# Talking through a minibinder for the PTS glucose transporter subunit IIA

The target is the PTS glucose transporter subunit IIA from Sporomusaceae bacterium SG130, and the binder is a 69-residue minibinder.

Target sequence: MFGLFSKKSQLLAPLDGSVIAIDQVPDAVFAQKTVGDGAAIADVTGDLVCAPADGSLEMVFHTNHAFVVKTTDELEVLVHIGINTVELKGQGFERLVEPGTAVKAGQPIIRIDRSVILGAGLSLVTPVVITNGALLSSLEAAVGKTVKAGQDMLLSYKQK

Starting binder sequence: NERRRREAARRLLRILLILARHAISNKNSPPSTRQYYVDDLLEAFRDLPDDEENKELRREVREVVEKVR

This is the structural model for those sequences.
């Protein structure tokens, strides 16, 4: 039965840290899956936020605190760096890649200054959510794992 | 194809609506924070076709923008 219906695919961790379940994110819009299902990176230790998969960079928010990648298999993945970090008005965020550009898994998209973000009293917890999850038959997160950006699996999924 | 592009554009706009509404409802969020989401929303909105398929989505965008004023 297994292996007859679909192959599992994966999204890589975009940021160094530990994986937590999406319902542990300290912001209800993410924790309640209003934006989509996924996971988050907590205990962030890195400064580069990477593409979670091969695809295209569909959007980077004007303040550079979030971006959307469309994967080669048509998933739309939002990486939202920190919580309420739009309030920094772009301070502590450097855009490395412009939207409309093809990207590779692990490619740096945004560089962050963690001291600026933490110094403002904001959380670095980084939700990673699939916004078109109706395409999926399964989604599993590597909850409890320590991950390196662009190297370790964050989410494993199968499409319908 | 063009249908997939339209669907993707609508999903991006819905993400922006969700985040903008959330920012508006946060009493501790300064008005300038809400405006950044509204600015992204308006930019994406300009590319949304003015047709029957997008009528409801266009109405939702206008409502959010009006609340920020």

The structures are modelled, and each effect is read from the interface score of a structure prediction model; no experiment has confirmed any of it.

## L12Y

We begin on the binder's helix 1. In the starting design, L12 packs against V68, a strand residue of the target. The edit swaps this aliphatic side chain for a larger aromatic one with a polar hydroxyl.

This candidate is inferior by the score, so the starting design remains the best design so far. Y12 leaves V68 and packs on the target's M59 and F61 instead. Elsewhere, the binder's Y37 loses its contact and hydrogen bond with H65. A likely reason is size: the bulkier ring doesn't settle where leucine did, and its new contacts don't make up for the change.

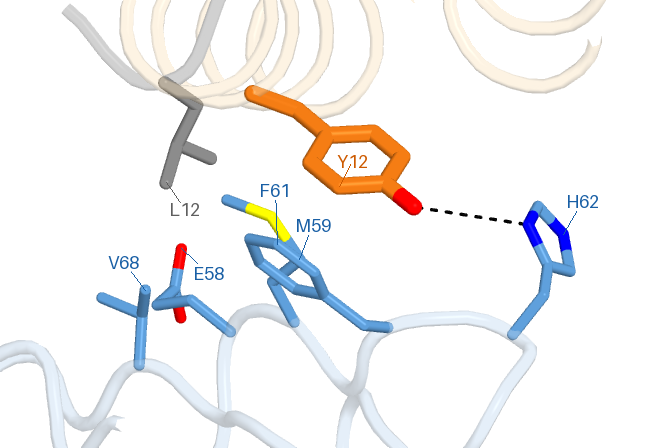
Close-up of L12Y with the old side chain in gray, the new one in orange and the target's E58, M59, F61, H62 and V68 in blue. In every panel, a dashed line is a polar contact in that particular model; the text goes by what most predictions agree on, which may be fewer bonds.

## D40E

Now to helix 2. The binder's D40 packs on M59 and H62 of the target, and it hydrogen-bonds to both the side chain and the backbone of H62. The edit keeps the negative charge and lengthens the side chain.

The model sees this as harmless: the score hardly moves, and D40 stays in the best design so far. E40 keeps the hydrogen bond to the H62 side chain but gives up the backbone one, along with the M59 contact. The retained acid probably accounts for much of the tolerance.

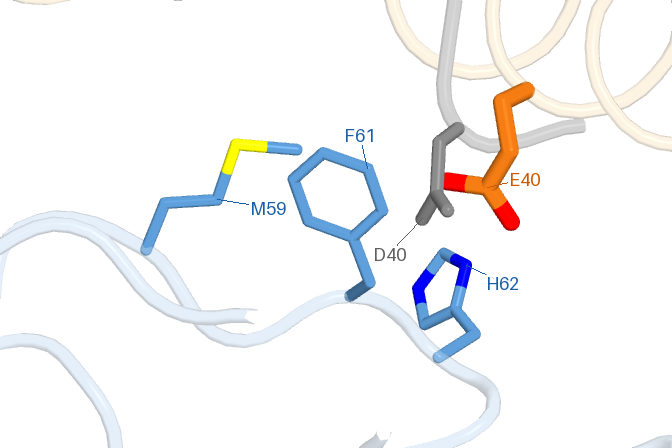
Close-up of D40E, with the target's M59, F61 and H62.

## L16I

Back on helix 1, one turn along from L12, the binder's L16 packs on the target's M59 and F61. The edit exchanges leucine for isoleucine, which has the same number of atoms but branches closer to the backbone.

Predicted affinity rises, and L16I is carried forward. What does I16 touch? The same two residues, M59 and F61. Away from the edit, the binder's E43 now packs on H62, while S32 loses a hydrogen bond to K89. The contact list doesn't really explain the gain; a better fit of the branched side chain is possible, but that is only a guess.

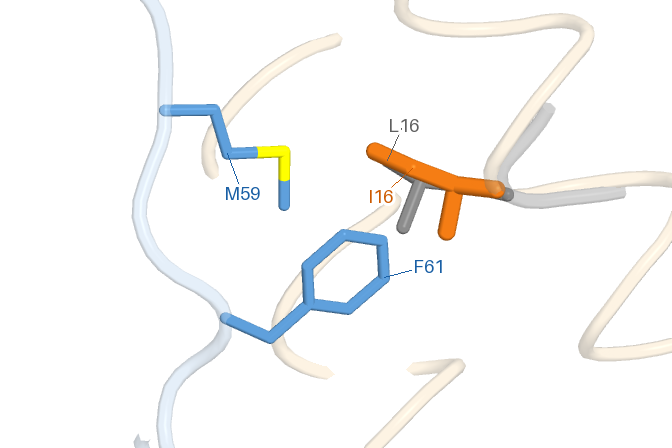
Close-up of L16I, with the target's M59 and F61.

## Y36S

Position 36 is on helix 2, where the binder's Y36 packs on T63 and K89, both in target loops. The edit removes the aromatic ring and leaves a small polar side chain.

By the model, this candidate is about as likely to bind as before, and Y36 stays. S36 makes only slight contact with H62, T63 and V86. The binder's S32 picks up packing on K89, while E43 loses its contacts with H62. The inference is that the ring's bulk adds little to the predicted interface here.

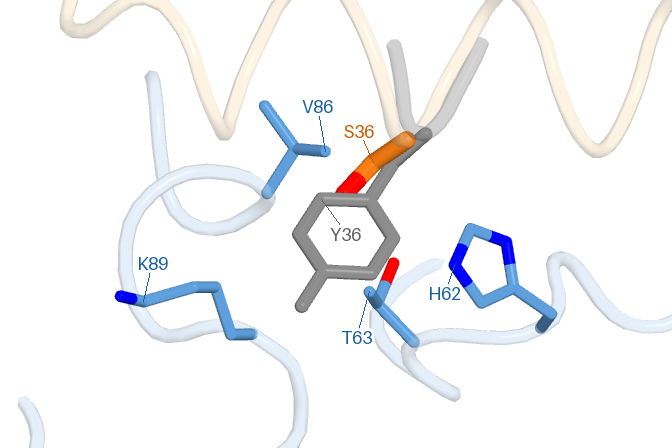
Close-up of Y36S, with the target's H62, T63, V86 and K89.

## I18V

The binder's I18, on helix 1, packs on T34 and V35 in a loop of the target. Valine is also branched and hydrophobic, just one carbon shorter.

The score stays roughly level, so the best design so far keeps I18. V18 still packs on T34 but no longer on V35. The edit preserves the hydrophobic character, which may be why so little changes.

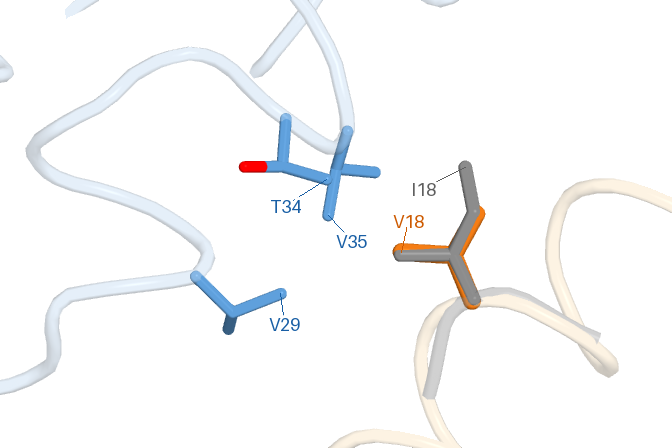
Close-up of I18V, with the target's V29, T34 and V35.

## L19D + S29M

This candidate carries two edits. On helix 1, the binder's L19 packs on the target's F61 and becomes a negatively charged aspartate. In the loop between the helices, S29 only grazes E87 and becomes a larger, hydrophobic methionine.

The pair is predicted to be strongly harmful, and neither edit is kept. The model no longer settles on a reliable placement for the binder, so there are no new contacts to interpret. A charge placed against an aromatic residue is a plausible culprit, but this candidate alone can't separate L19D from S29M.

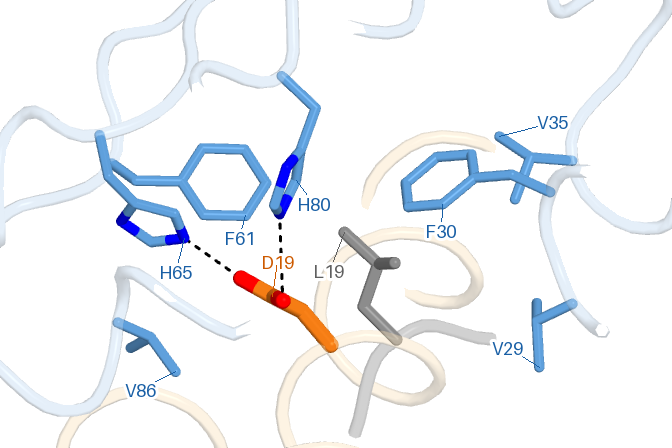
Close-up of L19D, with the target's V29, F30, V35, F61, H65, H80 and V86.

## L19I

Here is position 19 on its own. The binder's L19 packs on F61, and the edit makes it isoleucine: still hydrophobic, equal in size, different in shape.

The modelled interaction gets weaker, and L19 stays. I19 still packs on F61, so the direct contact survives. The differences are in its neighbours: L12 loses packing on M59, and I18 loses packing on V35. Since size and polarity barely change, side-chain shape is the likeliest reason.

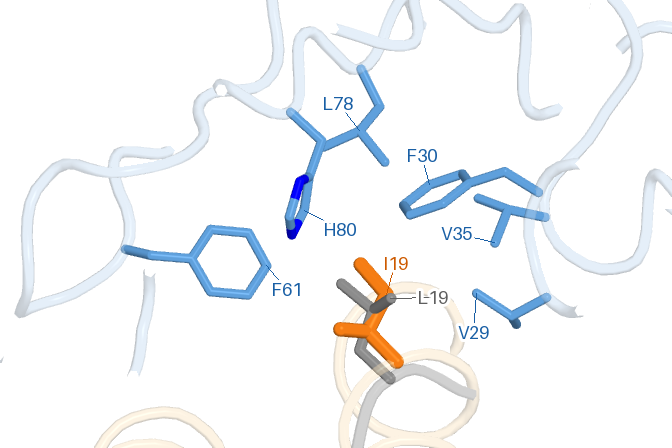
Close-up of L19I, with the target's V29, F30, V35, F61, L78 and H80.

## L12A

We return to position 12. In the best design so far, the binder's L12 packs on both M59 and V68. The edit trims it to alanine, which is hydrophobic but much smaller.

This candidate is less likely to bind, by the model, and L12 is retained. A12 makes only marginal contact with M59 and none with V68. The binder's Y37 also loses its packing and hydrogen bond with H65, just as it does with L12Y. Lost hydrophobic bulk is the simple reading: tyrosine and alanine, one larger and one smaller than leucine, both score lower here.

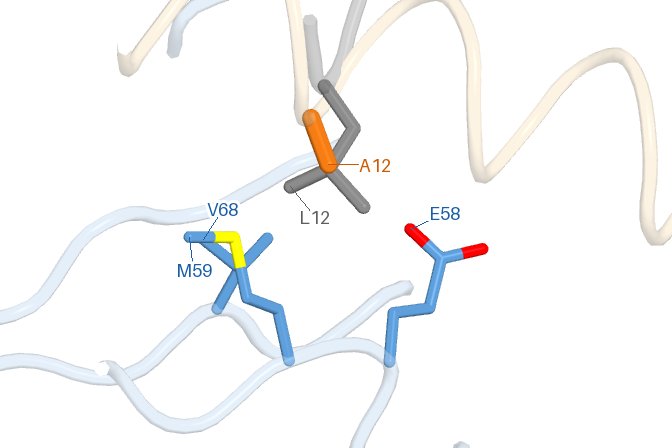
Close-up of L12A, with the target's E58, M59 and V68.

## I16Y + P30I

Two edits again. The binder's I16, on helix 1, packs on M59 and F61 and becomes tyrosine. P30, in the loop, packs on E87 and becomes isoleucine.

Predicted affinity falls sharply, and the best design so far is unchanged. Y16 keeps F61 but loses M59, while I30 has no lasting contact with the target. The binder's I18 also lets go of T34 and V35. A bulky ring at 16 may disturb the packing around it, but the two edits come together and the blame can't be divided.

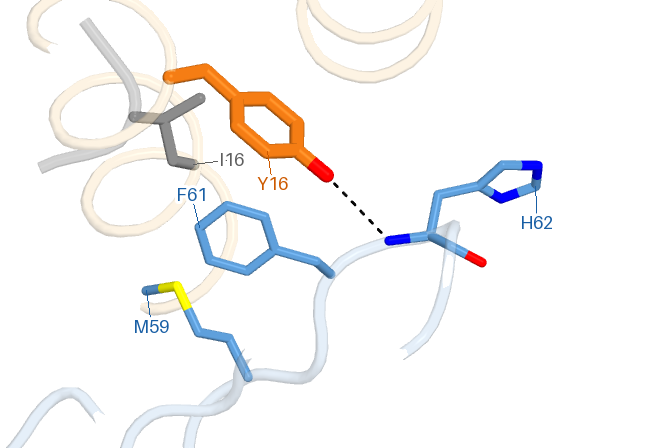
Close-up of I16Y, with the target's M59, F61 and H62.

## Y36D

At position 36 on helix 2, the binder's Y36 packs on T63 and K89. This edit replaces the ring with a negative charge, close to a positively charged lysine.

There is no real change by the score, and Y36 stays. Yet the contacts look attractive: D36 forms a salt bridge with K89, hydrogen-bonds to H62, and packs on H62 and T63. Meanwhile, the binder's E43 loses its own contacts with H62. The new polar contacts may simply offset what is lost, leaving no net gain.

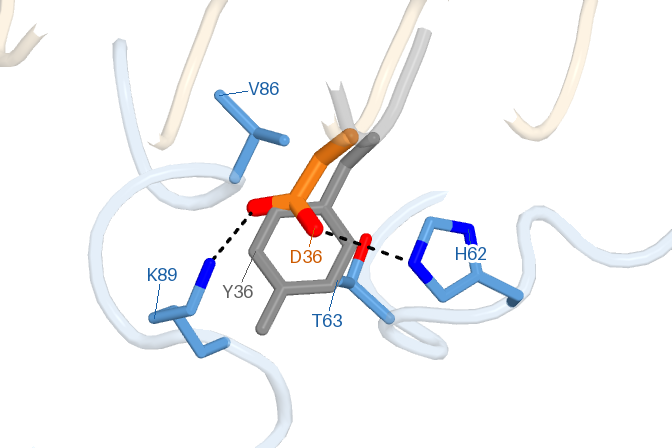
Close-up of Y36D, with the target's H62, T63, V86 and K89.

## Y36A

Same position, same starting contacts with T63 and K89, but now the side chain is cut down to alanine.

Again the model rates the edit as neutral, and it is not carried forward. A36 packs on V86 and E87, on a target helix. Contacts shift along helix 1 as well: R11 gains a salt bridge with E58, while I15 loses T131 and I16 loses M59. Serine, aspartate and alanine all leave the score about level, so this position seems to tolerate very different side chains.

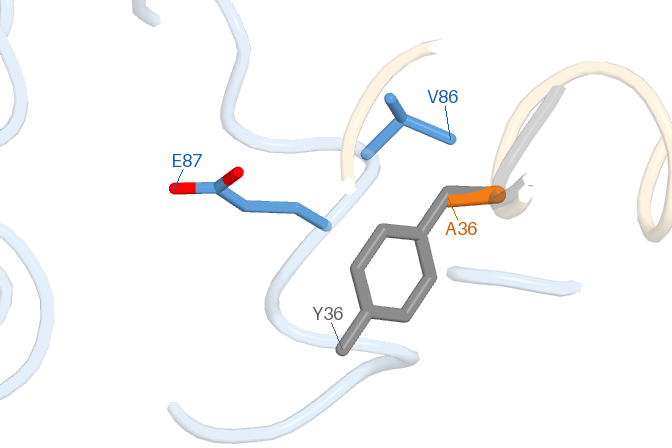
Close-up of Y36A, with the old binder laid onto the new pose and the target's V86 and E87 shown.

## I15F

On helix 1, the binder's I15 packs on T131, a loop residue of the target. The edit introduces a larger, aromatic, fully hydrophobic side chain.

The edit is predicted to be harmful, so I15 stays. This is a useful surprise, because F15 touches far more: V35, F61, V68, L78 and T131. But its neighbours lose out, with R11 giving up packing on E76, L12 on V68 and I18 on V35. The larger ring probably crowds them. More contacts at one residue need not mean a better interface.

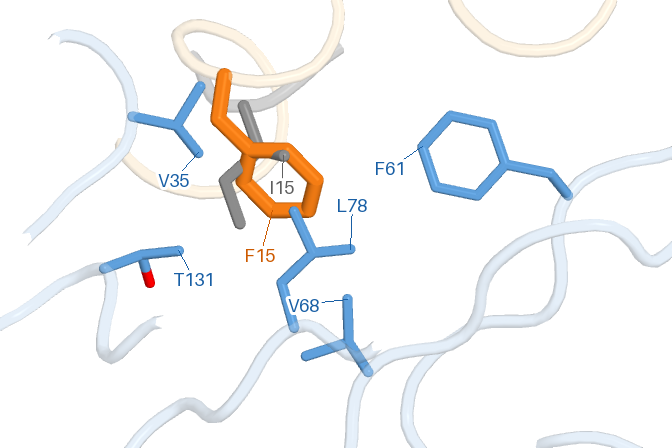
Close-up of I15F, with the target's V35, F61, V68, L78 and T131.

## L19A

Position 19 once more. The binder's L19 packs on F61, and this single edit shortens it to alanine, with no charge involved.

The candidate is far inferior by the score, and L19 remains. As with L19D + S29M, the model finds no dependable placement for the binder, so the new contacts can't be read. Losing hydrophobic bulk here appears to be enough, by itself, to undermine the predicted complex.

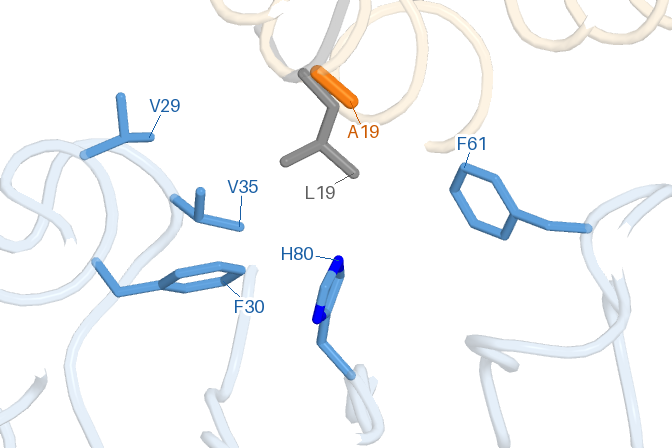
Close-up of L19A, with the target's V29, F30, V35, F61 and H80.

## A8K

Near the start of helix 1, the binder's A8 does little more than brush E76, an acidic strand residue of the target. The edit adds a long, positively charged side chain.

This candidate is superior by the score, and A8K joins the best design so far. K8 now packs on E58, another acidic strand residue. Opposite charges offer a reasonable explanation, although no salt bridge appears between them in this model. The binder's R11 also ends up near the target's K70, a pairing of like charges that would not be expected to help.

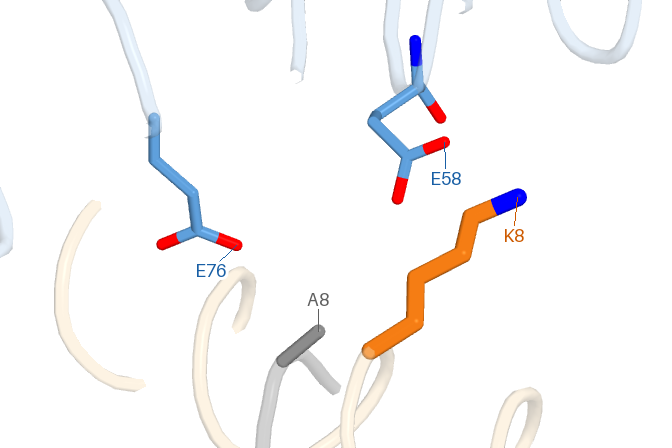
Close-up of A8K, with the target's E58 and E76.

## D40V

On helix 2, the binder's D40 packs on M59, F61 and H62, with hydrogen bonds to the side chain and backbone of H62. Valine removes the charge and any side-chain hydrogen bonding.

The modelled interaction becomes much weaker, and D40 is kept. V40 holds no stable contact with the target, even though K8 gains a salt bridge with E58 elsewhere. Set beside the neutral D40E, this suggests that the acid's polar contact with H62 matters more than its exact length.

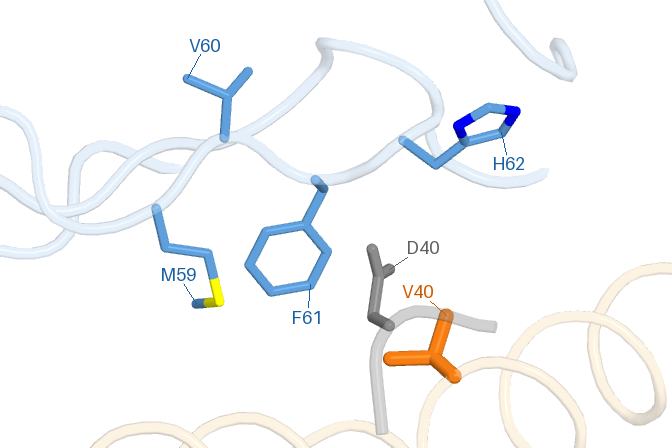
Close-up of D40V, with the target's M59, V60, F61 and H62.

## L12R + I16H

Both edits are on helix 1. The binder's L12 packs on M59 and V68 and becomes a positively charged arginine. I16 packs on M59 and F61 and becomes histidine, which is polar and aromatic.

Together they are predicted to be severely harmful, and neither is adopted. R12 hydrogen-bonds to the backbone of E58 but loses both hydrophobic contacts; H16 still packs on M59 and F61. Putting polar groups into a hydrophobic patch is a likely cost, though the share of each edit is unknown.

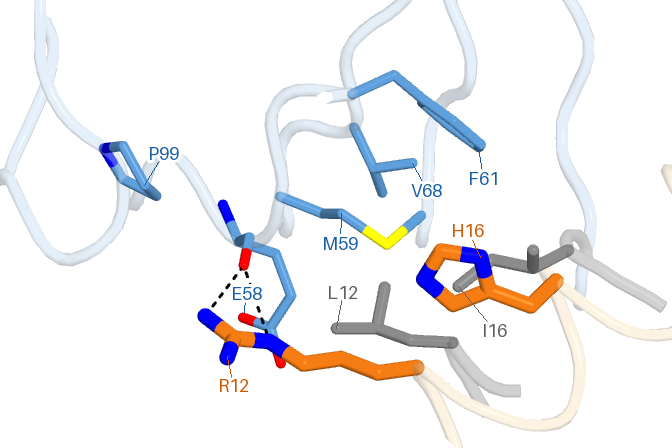
Close-up of L12R + I16H, with the target's E58, M59, F61, V68 and P99.

## R11Y + D39Y

One edit sits on each helix. The binder's R11 forms salt bridges with E58 and E76 and packs on E76, but also lies near the like-charged K70. D39, on helix 2, packs on H62. Both become tyrosine.

The pair is more likely to bind, by the model, and both edits are carried forward. Y11 hydrogen-bonds to E58 and packs on E76; Y39 packs on H62, where Y36 now packs too. D40 loses its hydrogen bond to the H62 side chain but keeps the backbone one. Relief of the R11–K70 repulsion may contribute, but the two edits are not tested apart.

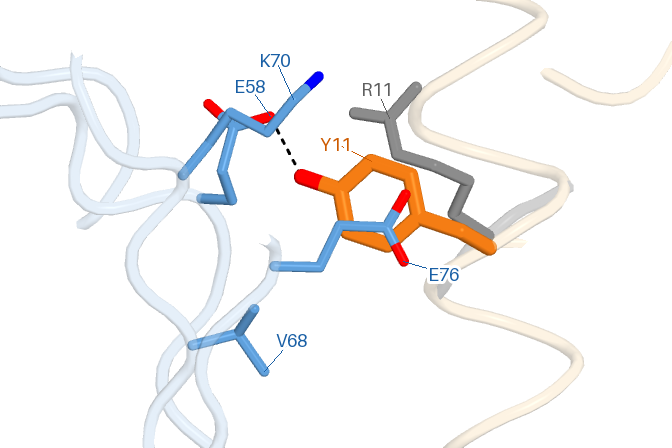
Close-up of R11Y, with the target's E58, V68, K70 and E76.

## The design we end with

The overall best design carries L16I, A8K, R11Y and D39Y, and it is predicted to be far better than the starting design.

Final binder sequence: NERRRREKARYLLRIILILARHAISNKNSPPSTRQYYVYDLLEAFRDLPDDEENKELRREVREVVEKVR

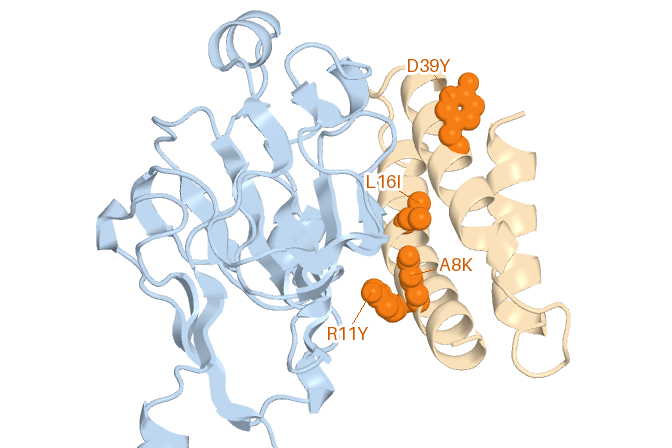
The whole final complex, with the target in pale blue, the binder in pale orange and the side chains that differ from the start as orange spheres.

## What this target wants from a binder

The predictions favor a hydrophobic strip on helix 1, facing the target's M59, F61, V68, L78 and T131. Position 19 is the most demanding: leucine scores best, isoleucine is worse, and alanine is much worse. Position 12 also favors leucine over alanine or tyrosine. Isoleucine suits position 16 better than leucine, and position 15 better than phenylalanine. Position 18 accepts either isoleucine or valine.

Around that strip, polar chemistry has its place. Position 40 favors an acid that can reach H62; aspartate and glutamate score alike, while valine is far worse. Lysine at position 8 suits the acidic surface around E58. Tyrosines at 11 and 39 are favored as a pair, with their separate contributions unresolved. Position 36 is permissive, so it is a poor place to expect large gains.

What should you avoid? Do not shrink leucine 19 or leucine 12, and do not assume that a larger ring helps because it touches more. Be wary of charged or polar groups within the hydrophobic strip, though that evidence comes from paired edits. Finally, judge each edit by what its neighbours lose as well as by what the new side chain gains.